The target is a plasmid stabilization protein from Bacteroidota.

Target sequence: MGFTVIIKQSAQKQISKLPVAYQNKVKQVILALEKQPRPHGYIKLTGTDNIYRIRVGVYRIVYEIADKHLLIYIFDVEHRKDAYR

Starting nanobody, numbered sequentially along the chain: QVQLQESGGGLVQAGGSLRLSCTASGRTSSLSAMGWFRQAPGKEREFVATVSLILGITDYADSVKGRFTISRDNAKNTVYLQMNSLKPEDTAVYYCAAGRYFALRGGENFDYWGQGTQVTVSS

Structure prediction before any mutation:
């Protein structure tokens, strides 16, 4: 049973601005979440119930998993050094 | 707000090909995805294909994989559905749809719909 992956327009725009090699890597990671929402190297953000991040080189993908509805929302793709407060 | 106009439908022999076009006009800057659905007489509307307008990621219904290809021309606000190896069961009204989100498996709710174009595949 797979998850429905939804990518917000803002996240799509962030991805489109990355170097092409990273665009492809990020797309592959996002597409793989359909079948494996918690892949190797995932981190659940402290203080949240359902927000996660995955590192892709110098970038990270921030997403939400709604397990009961089998939904994944991709909110953000940002440079790692900017990602922690 | 956003208007969608389909074209390219018609009558074609089984095994033949047809290309549908859908052009979006109006306030298109909010659109992130466009796709195709179809409805045969007496049946529920079904998902056919979708494409991300920003990323170019595509998805297809299992029944059309390998035969249909969705593509985009963002400069013209247009998406195409190339339909090859057509079968009588592909006969339907084909509807273009557009929305603010992209989802795999056609899972997004589309906000805008075209009026449809008839595709008839004769045996």

All structures and effects described here are computed, and none has been confirmed by experiment.

## Round 1: p.Leu55Ile

Leu55, in the nanobody's CDR2, packs against target Gln12, Ile15 and Lys27, and its backbone hydrogen-bonds to Lys27. With isoleucine here, the modelled interaction gets weaker and no reliable pose emerges. Branching nearer the backbone may fit poorly among the present neighbours. The starting design remains the baseline.

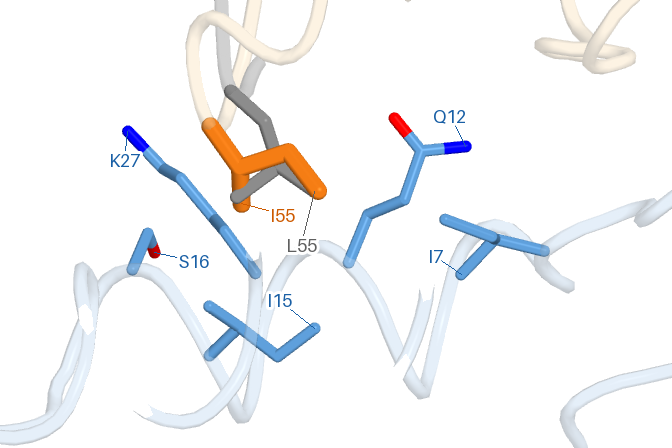
Nanobody p.Leu55Ile near target Gln12, Ile15 and Lys27, with the old side chain gray, the new one orange and target residues blue. Only one of the repeated predictions is pictured each time, with dashes for its possible hydrogen bonds; only those that persist from model to model count as bonds in the text.

## Round 2: p.Ser30Pro, p.Leu31Ile, p.Ser32Pro, p.Ile54Val

In CDR1, Ser30 hydrogen-bonds through its backbone to target Gln9, which Leu31 grazes and Ser32 rests against. CDR2's Ile54 covers target Gln9, Gln12 and Lys13. The modelled interaction weakens, and the set is dropped. The pose is uncertain; two prolines could distort CDR1, but no mutation can be singled out.

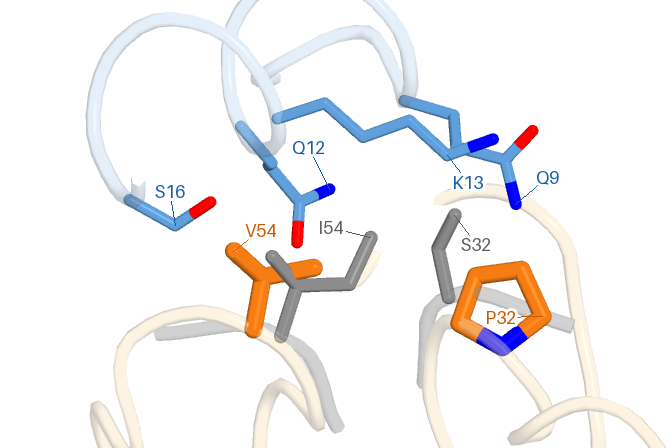
p.Ile54Val and p.Ser32Pro, laid onto the baseline pose, near target Gln9, Gln12 and Lys13.

## Round 3: p.Gly107Arg

Gly107, in CDR3, only brushes target Thr4. Arginine leaves the modelled interaction about the same, so the baseline stays. The long side chain does lie against Thr4, but this peripheral contact seems to add little.

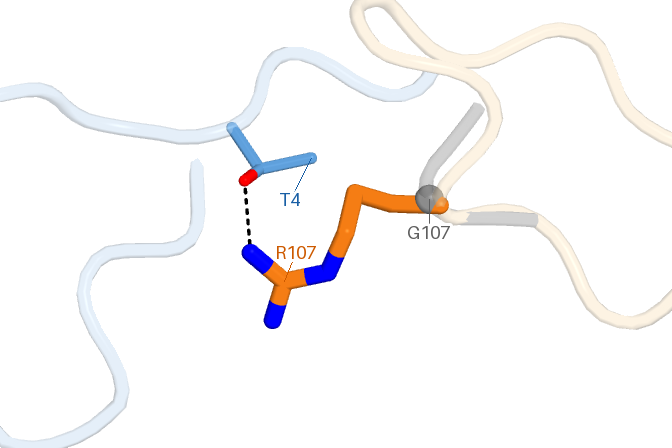
p.Gly107Arg beside target Thr4.

## Round 4: p.Ile54Leu

This mutation reshapes the CDR2 side chain covering target Gln9, Gln12 and Lys13. The modelled interaction hardly changes, and isoleucine is retained. Leucine keeps the Gln12 and Lys13 contacts while losing Gln9, suggesting that this last contact is dispensable.

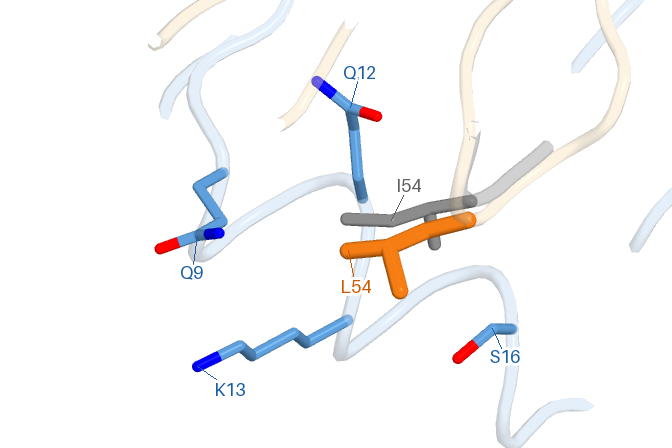
p.Ile54Leu near target Gln9, Gln12 and Lys13.

## Round 5: p.Gly107Ser

A small polar residue replaces the glycine that skims target Thr4. The modelled interaction holds level, as does the baseline. Serine finds no lasting partner, although nanobody Phe102 now packs against target Ile7. Position 107 appears tolerant.

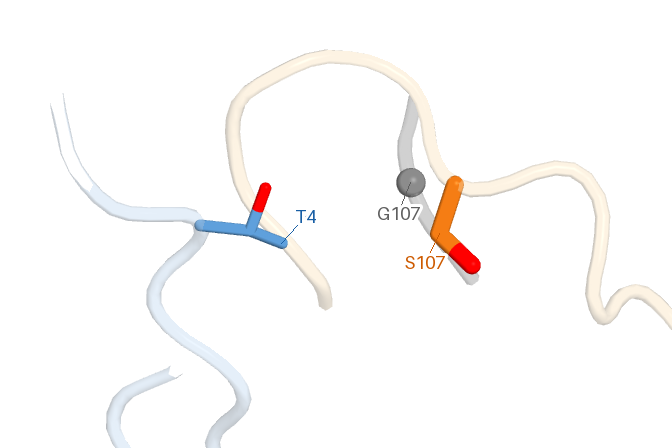
p.Gly107Ser beside target Thr4.

## Round 6: p.Ser32Gln, p.Ile54Thr, p.Phe102Leu, p.Arg105Thr

Nanobody Ser32 and Ile54 both touch target Gln9, with Ile54 also reaching Gln12 and Lys13. In CDR3, Phe102 pairs backbones with target Ile7, while Arg105 hydrogen-bonds to target Gly2's backbone and forms a salt bridge with Glu34.

The modelled interaction gets much weaker, and all four are discarded. No dependable pose remains to inspect. Threonine cannot form the salt bridge, which is one possible cause among several.

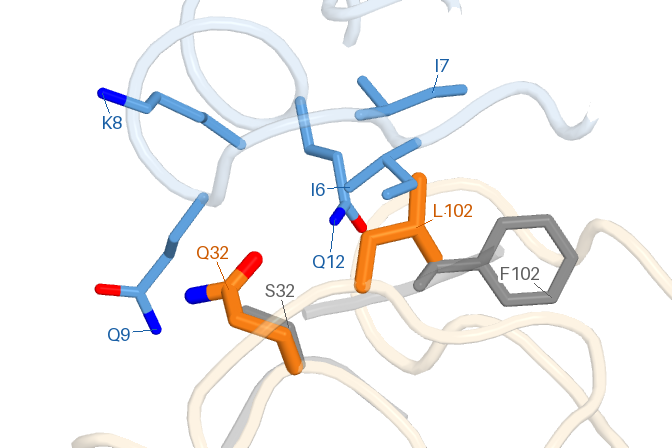
p.Phe102Leu and p.Ser32Gln, laid onto the baseline pose, near target Ile7, Gln9 and Gln12.

## Round 7: p.Leu55Ile, p.Ile57Phe, p.Leu104Tyr, p.Gly107Arg

In CDR2, Leu55 contacts target Gln12, Ile15 and Lys27, and Ile57 also leans on Lys27. In CDR3, Leu104 pairs backbones with target Val5 and packs against Val5, Leu31 and Glu34, while Gly107 grazes Thr4. Together, the mutations make the modelled interaction much stronger and become the baseline.

Ile55 now sits against target Gln12, Ile15 and Ser16, and Phe57 spans Ile7 and Lys27. Tyr104 keeps the backbone pairing and the Val5 and Leu31 contacts, exchanging Glu34 for Ile30. Arg107 has no stable partner. Elsewhere, Phe102 packs against target Ile7, and Arg105 gains a backbone hydrogen bond to Thr4.

The aromatic rings plausibly cover the hydrophobic surface between the target's strand and helix more fully, though neither is tested alone. Ile55 was unfavourable by itself, so its effect evidently depends on context.

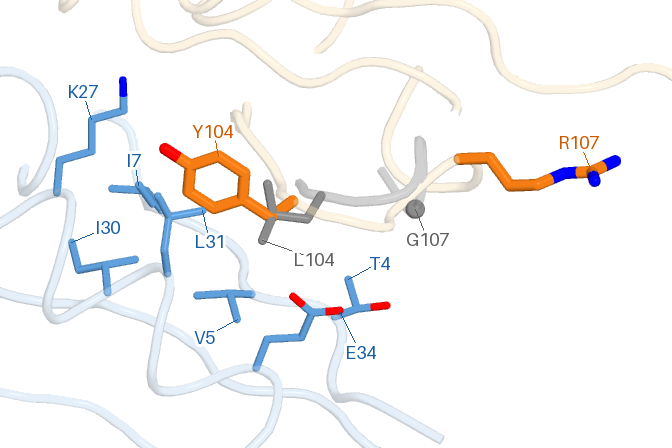
p.Leu104Tyr and p.Gly107Arg near target Thr4, Val5, Ile30 and Leu31.

## Round 8: p.Tyr101Asp

Tyr101, in CDR3, lies against target Ile6. With aspartate, the modelled interaction gets stronger, and the mutation joins the baseline.

Asp101 still touches target Ile6, and adds packing and a salt bridge with Lys8 and a hydrogen bond to Gln9's backbone. A short, acidic side chain probably suits this spot because both a positive charge and a backbone donor are within reach. Nanobody Ser32 switches its hydrogen bond from target Gln9 to Gln12, while Tyr104 loses target Ile30 and Arg105 loses its bond to Thr4.

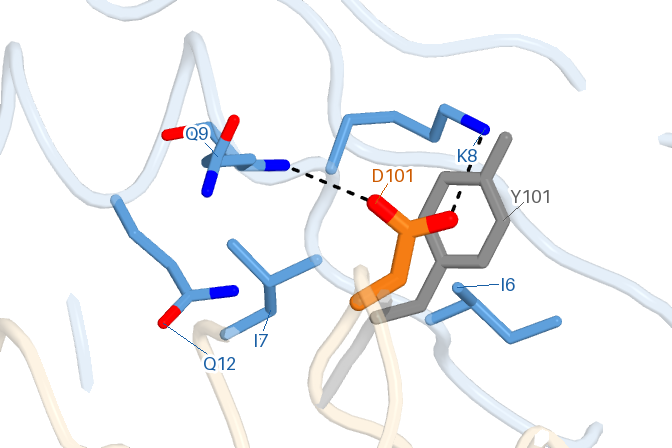
p.Tyr101Asp near target Ile6, Lys8 and Gln9.

## Round 9: p.Leu31His, p.Arg100Asn, p.Asp101Tyr, p.Tyr104Leu

Nanobody Leu31 and Arg100 lightly touch target Gln9, and Arg100 also skims Gln12. Asp101 holds the salt bridge to target Lys8, and Tyr104 sits on target Val5 and Leu31. A much weaker modelled interaction follows, so the baseline stands. The pose is unreliable. Restoring the starting residues at 101 and 104 may explain the loss, but the other two mutations could contribute.

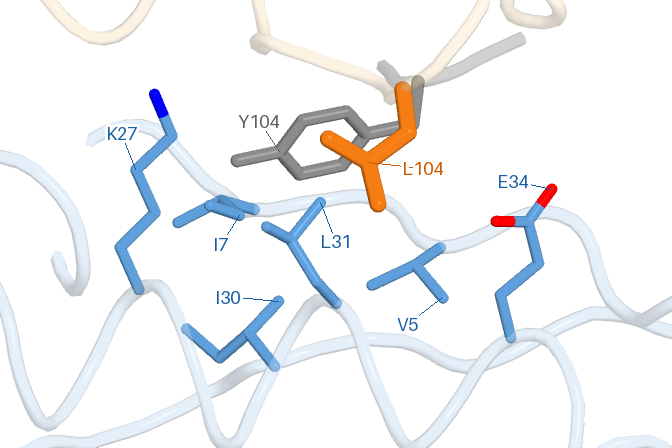
p.Tyr104Leu near target Val5, Ile30 and Leu31.

## Round 10: p.Asp101Trp

Nanobody Asp101 engages target Ile6, Lys8 and the backbone of Gln9. Tryptophan makes the modelled interaction far weaker and is not kept. Its ring packs against target Ile6, Lys8 and Tyr73, but the salt bridge and hydrogen bond disappear. Extra surface apparently cannot replace these polar contacts.

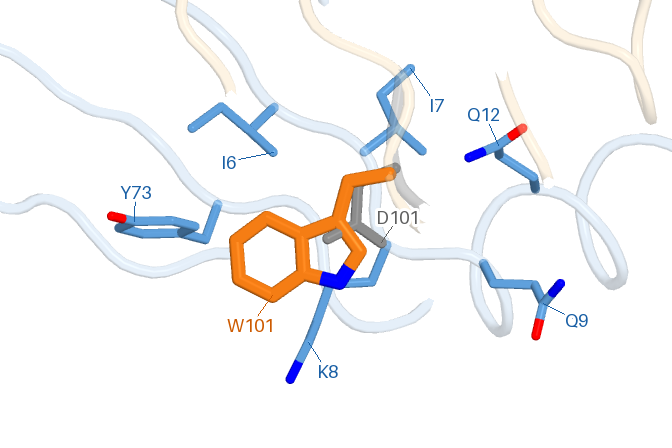
p.Asp101Trp near target Ile6, Lys8 and Tyr73.

## Round 11: p.Phe102Ile

Phe102, in CDR3, meets target Ile7 through both backbone pairing and packing. The modelled interaction weakens sharply with isoleucine, so phenylalanine stays. Both Ile7 contacts survive, yet nanobody Ala103 loses target Ile6 and Tyr104 stops packing against Val5. The ring may help seat the neighbouring loop residues along the target's strand.

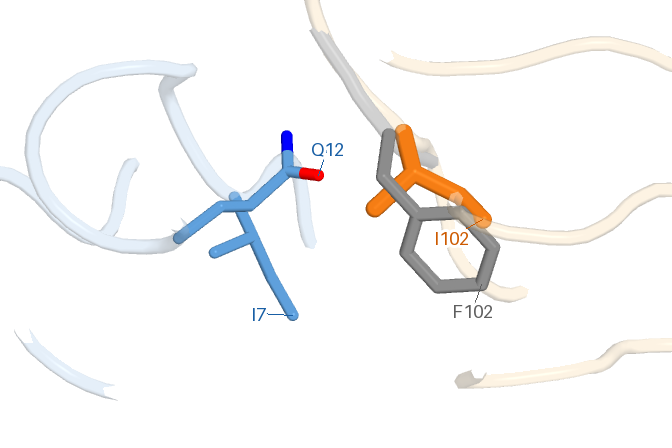
p.Phe102Ile near target Ile7 and Gln12.

## Round 12: p.Ser52Leu

Ser52, in CDR2, hydrogen-bonds to target Gln12. Leucine gives a much weaker modelled interaction and is set aside. The complex cannot be placed with confidence, but leucine lacks a hydroxyl for that bond and may also crowd Gln12.

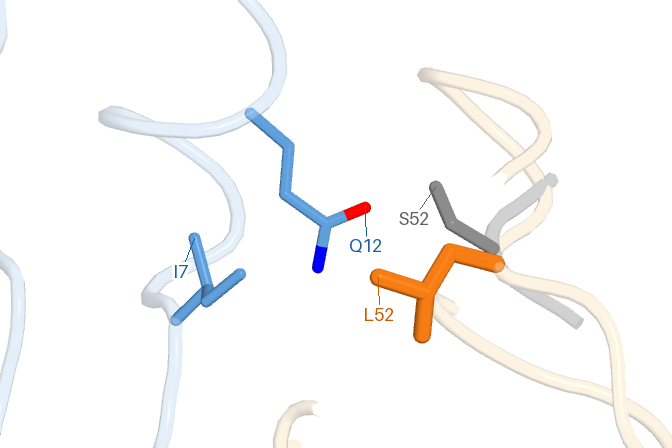
p.Ser52Leu near target Ile7 and Gln12.

## Round 13: p.Ile55Tyr

Nanobody Ile55 rests on the target helix at Gln12, Ile15 and Ser16. With tyrosine, the modelled interaction gets far weaker, leaving the baseline unchanged. Tyr55 keeps target Ile15 and Ser16, loses Gln12, and reaches Gln23 with packing and a hydrogen bond. Nanobody Phe57 also gains target Ile15. These additions make the result hard to explain from contacts alone; the larger ring may disturb the fit around Gln12.

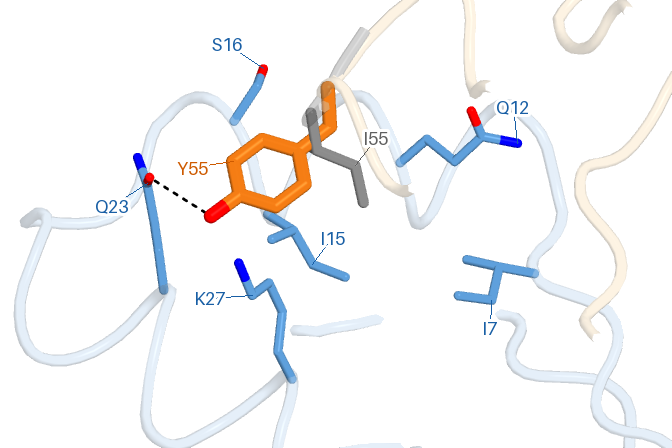
p.Ile55Tyr near target Gln12, Ile15, Ser16 and Gln23.

## Round 14: p.Ser29Asn, p.Ile54Gln, p.Ile55His, p.Phe102Val

Ser29, in CDR1, now just grazes target Gln9. Nanobody Ile54 and Ile55 cover target Gln12, Lys13, Ile15 and Ser16 between them, and Phe102 lies on Ile7. The modelled interaction becomes much weaker, and none is retained. Without a trustworthy pose the cause stays open, although polar residues on the helix and a missing ring at 102 are both plausible.

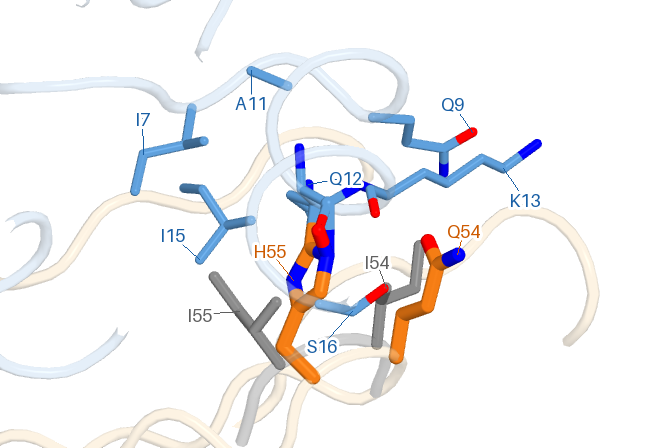
p.Ile55His and p.Ile54Gln near target Gln12, Lys13, Ile15 and Ser16.

## Round 15: p.Gly106Pro

Gly106, in CDR3, makes no consistent contact with the target. Proline strengthens the modelled interaction and enters the baseline. It only brushes target Thr4, but nanobody Tyr104 regains target Ile30, and Arg105 hydrogen-bonds to Gly2's backbone and, through its own backbone, to Thr4. Proline restricts backbone motion, so it probably holds these neighbours in a favourable shape.

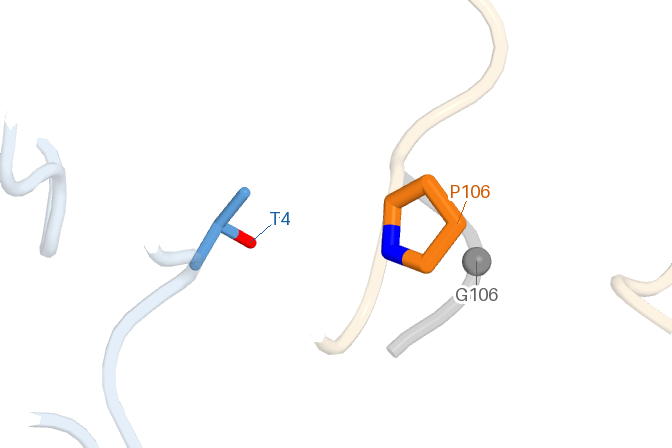
p.Gly106Pro beside target Thr4.

## Round 16: p.Asp101Lys

This mutation reverses the charge of nanobody Asp101, which pairs with target Lys8 and bonds to Gln9's backbone. The modelled interaction gets weaker, and aspartate stays. Lys101 keeps only the packing against target Ile6. Like tyrosine and tryptophan, it offers no negative charge for Lys8, and it may also repel that residue.

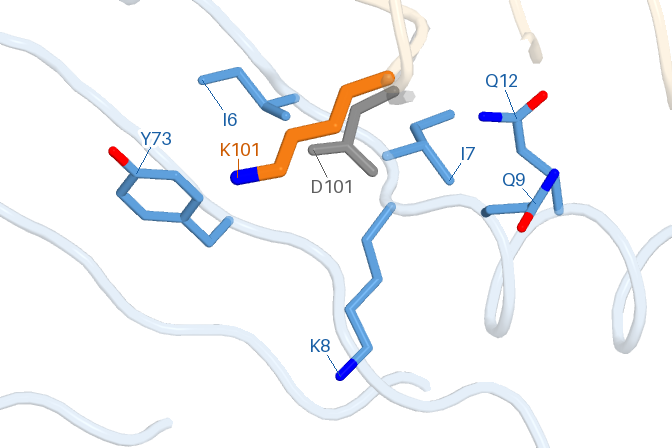
p.Asp101Lys near target Ile6, Lys8 and Gln9.

## What this target wants

The best design comes from round 15 and carries p.Leu55Ile, p.Ile57Phe, p.Tyr101Asp, p.Leu104Tyr, p.Gly106Pro and p.Gly107Arg. Its modelled interaction is much stronger than the starting design's, and its interface is predicted with confidence.

Final nanobody: QVQLQESGGGLVQAGGSLRLSCTASGRTSSLSAMGWFRQAPGKEREFVATVSLIIGFTDYADSVKGRFTISRDNAKNTVYLQMNSLKPEDTAVYYCAAGRDFAYRPRENFDYWGQGTQVTVSS

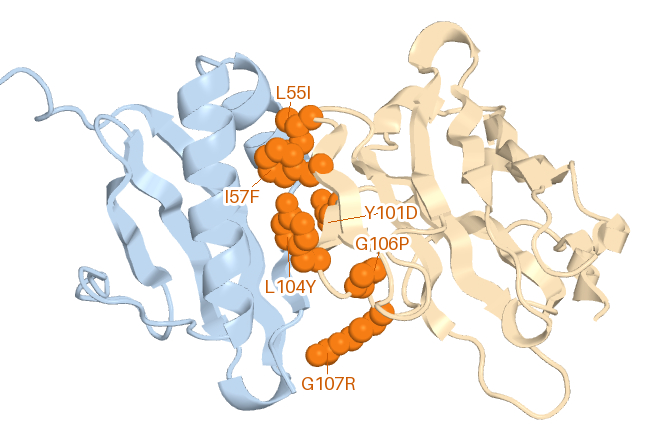
The final complex, with the target pale blue, the nanobody pale orange and the side chains that differ from the start as orange spheres.

The predictions favor a CDR3 that runs along the target's strand, pairing backbones with Val5 and Ile7. They prefer a short acid at 101 for target Lys8, phenylalanine at 102, and proline at 106. Tyr104, covering target Val5, Ile30 and Leu31, belongs to the favored combination, and Arg105 supplies a salt bridge to target Glu34. Arg107 ultimately reaches target Thr4, Leu71 and the backbones of His69 and Leu70, though it made little difference alone.

On the target's helices, the predictions favor a small hydrogen-bonding residue at nanobody position 52 for Gln12, aliphatic side chains at 54 and 55, and, in combination, Phe57 bridging target Lys27 and Ile7. They disfavor leucine at 52, tyrosine at 55, a bulky or positive residue at 101, and giving up the ring at 102.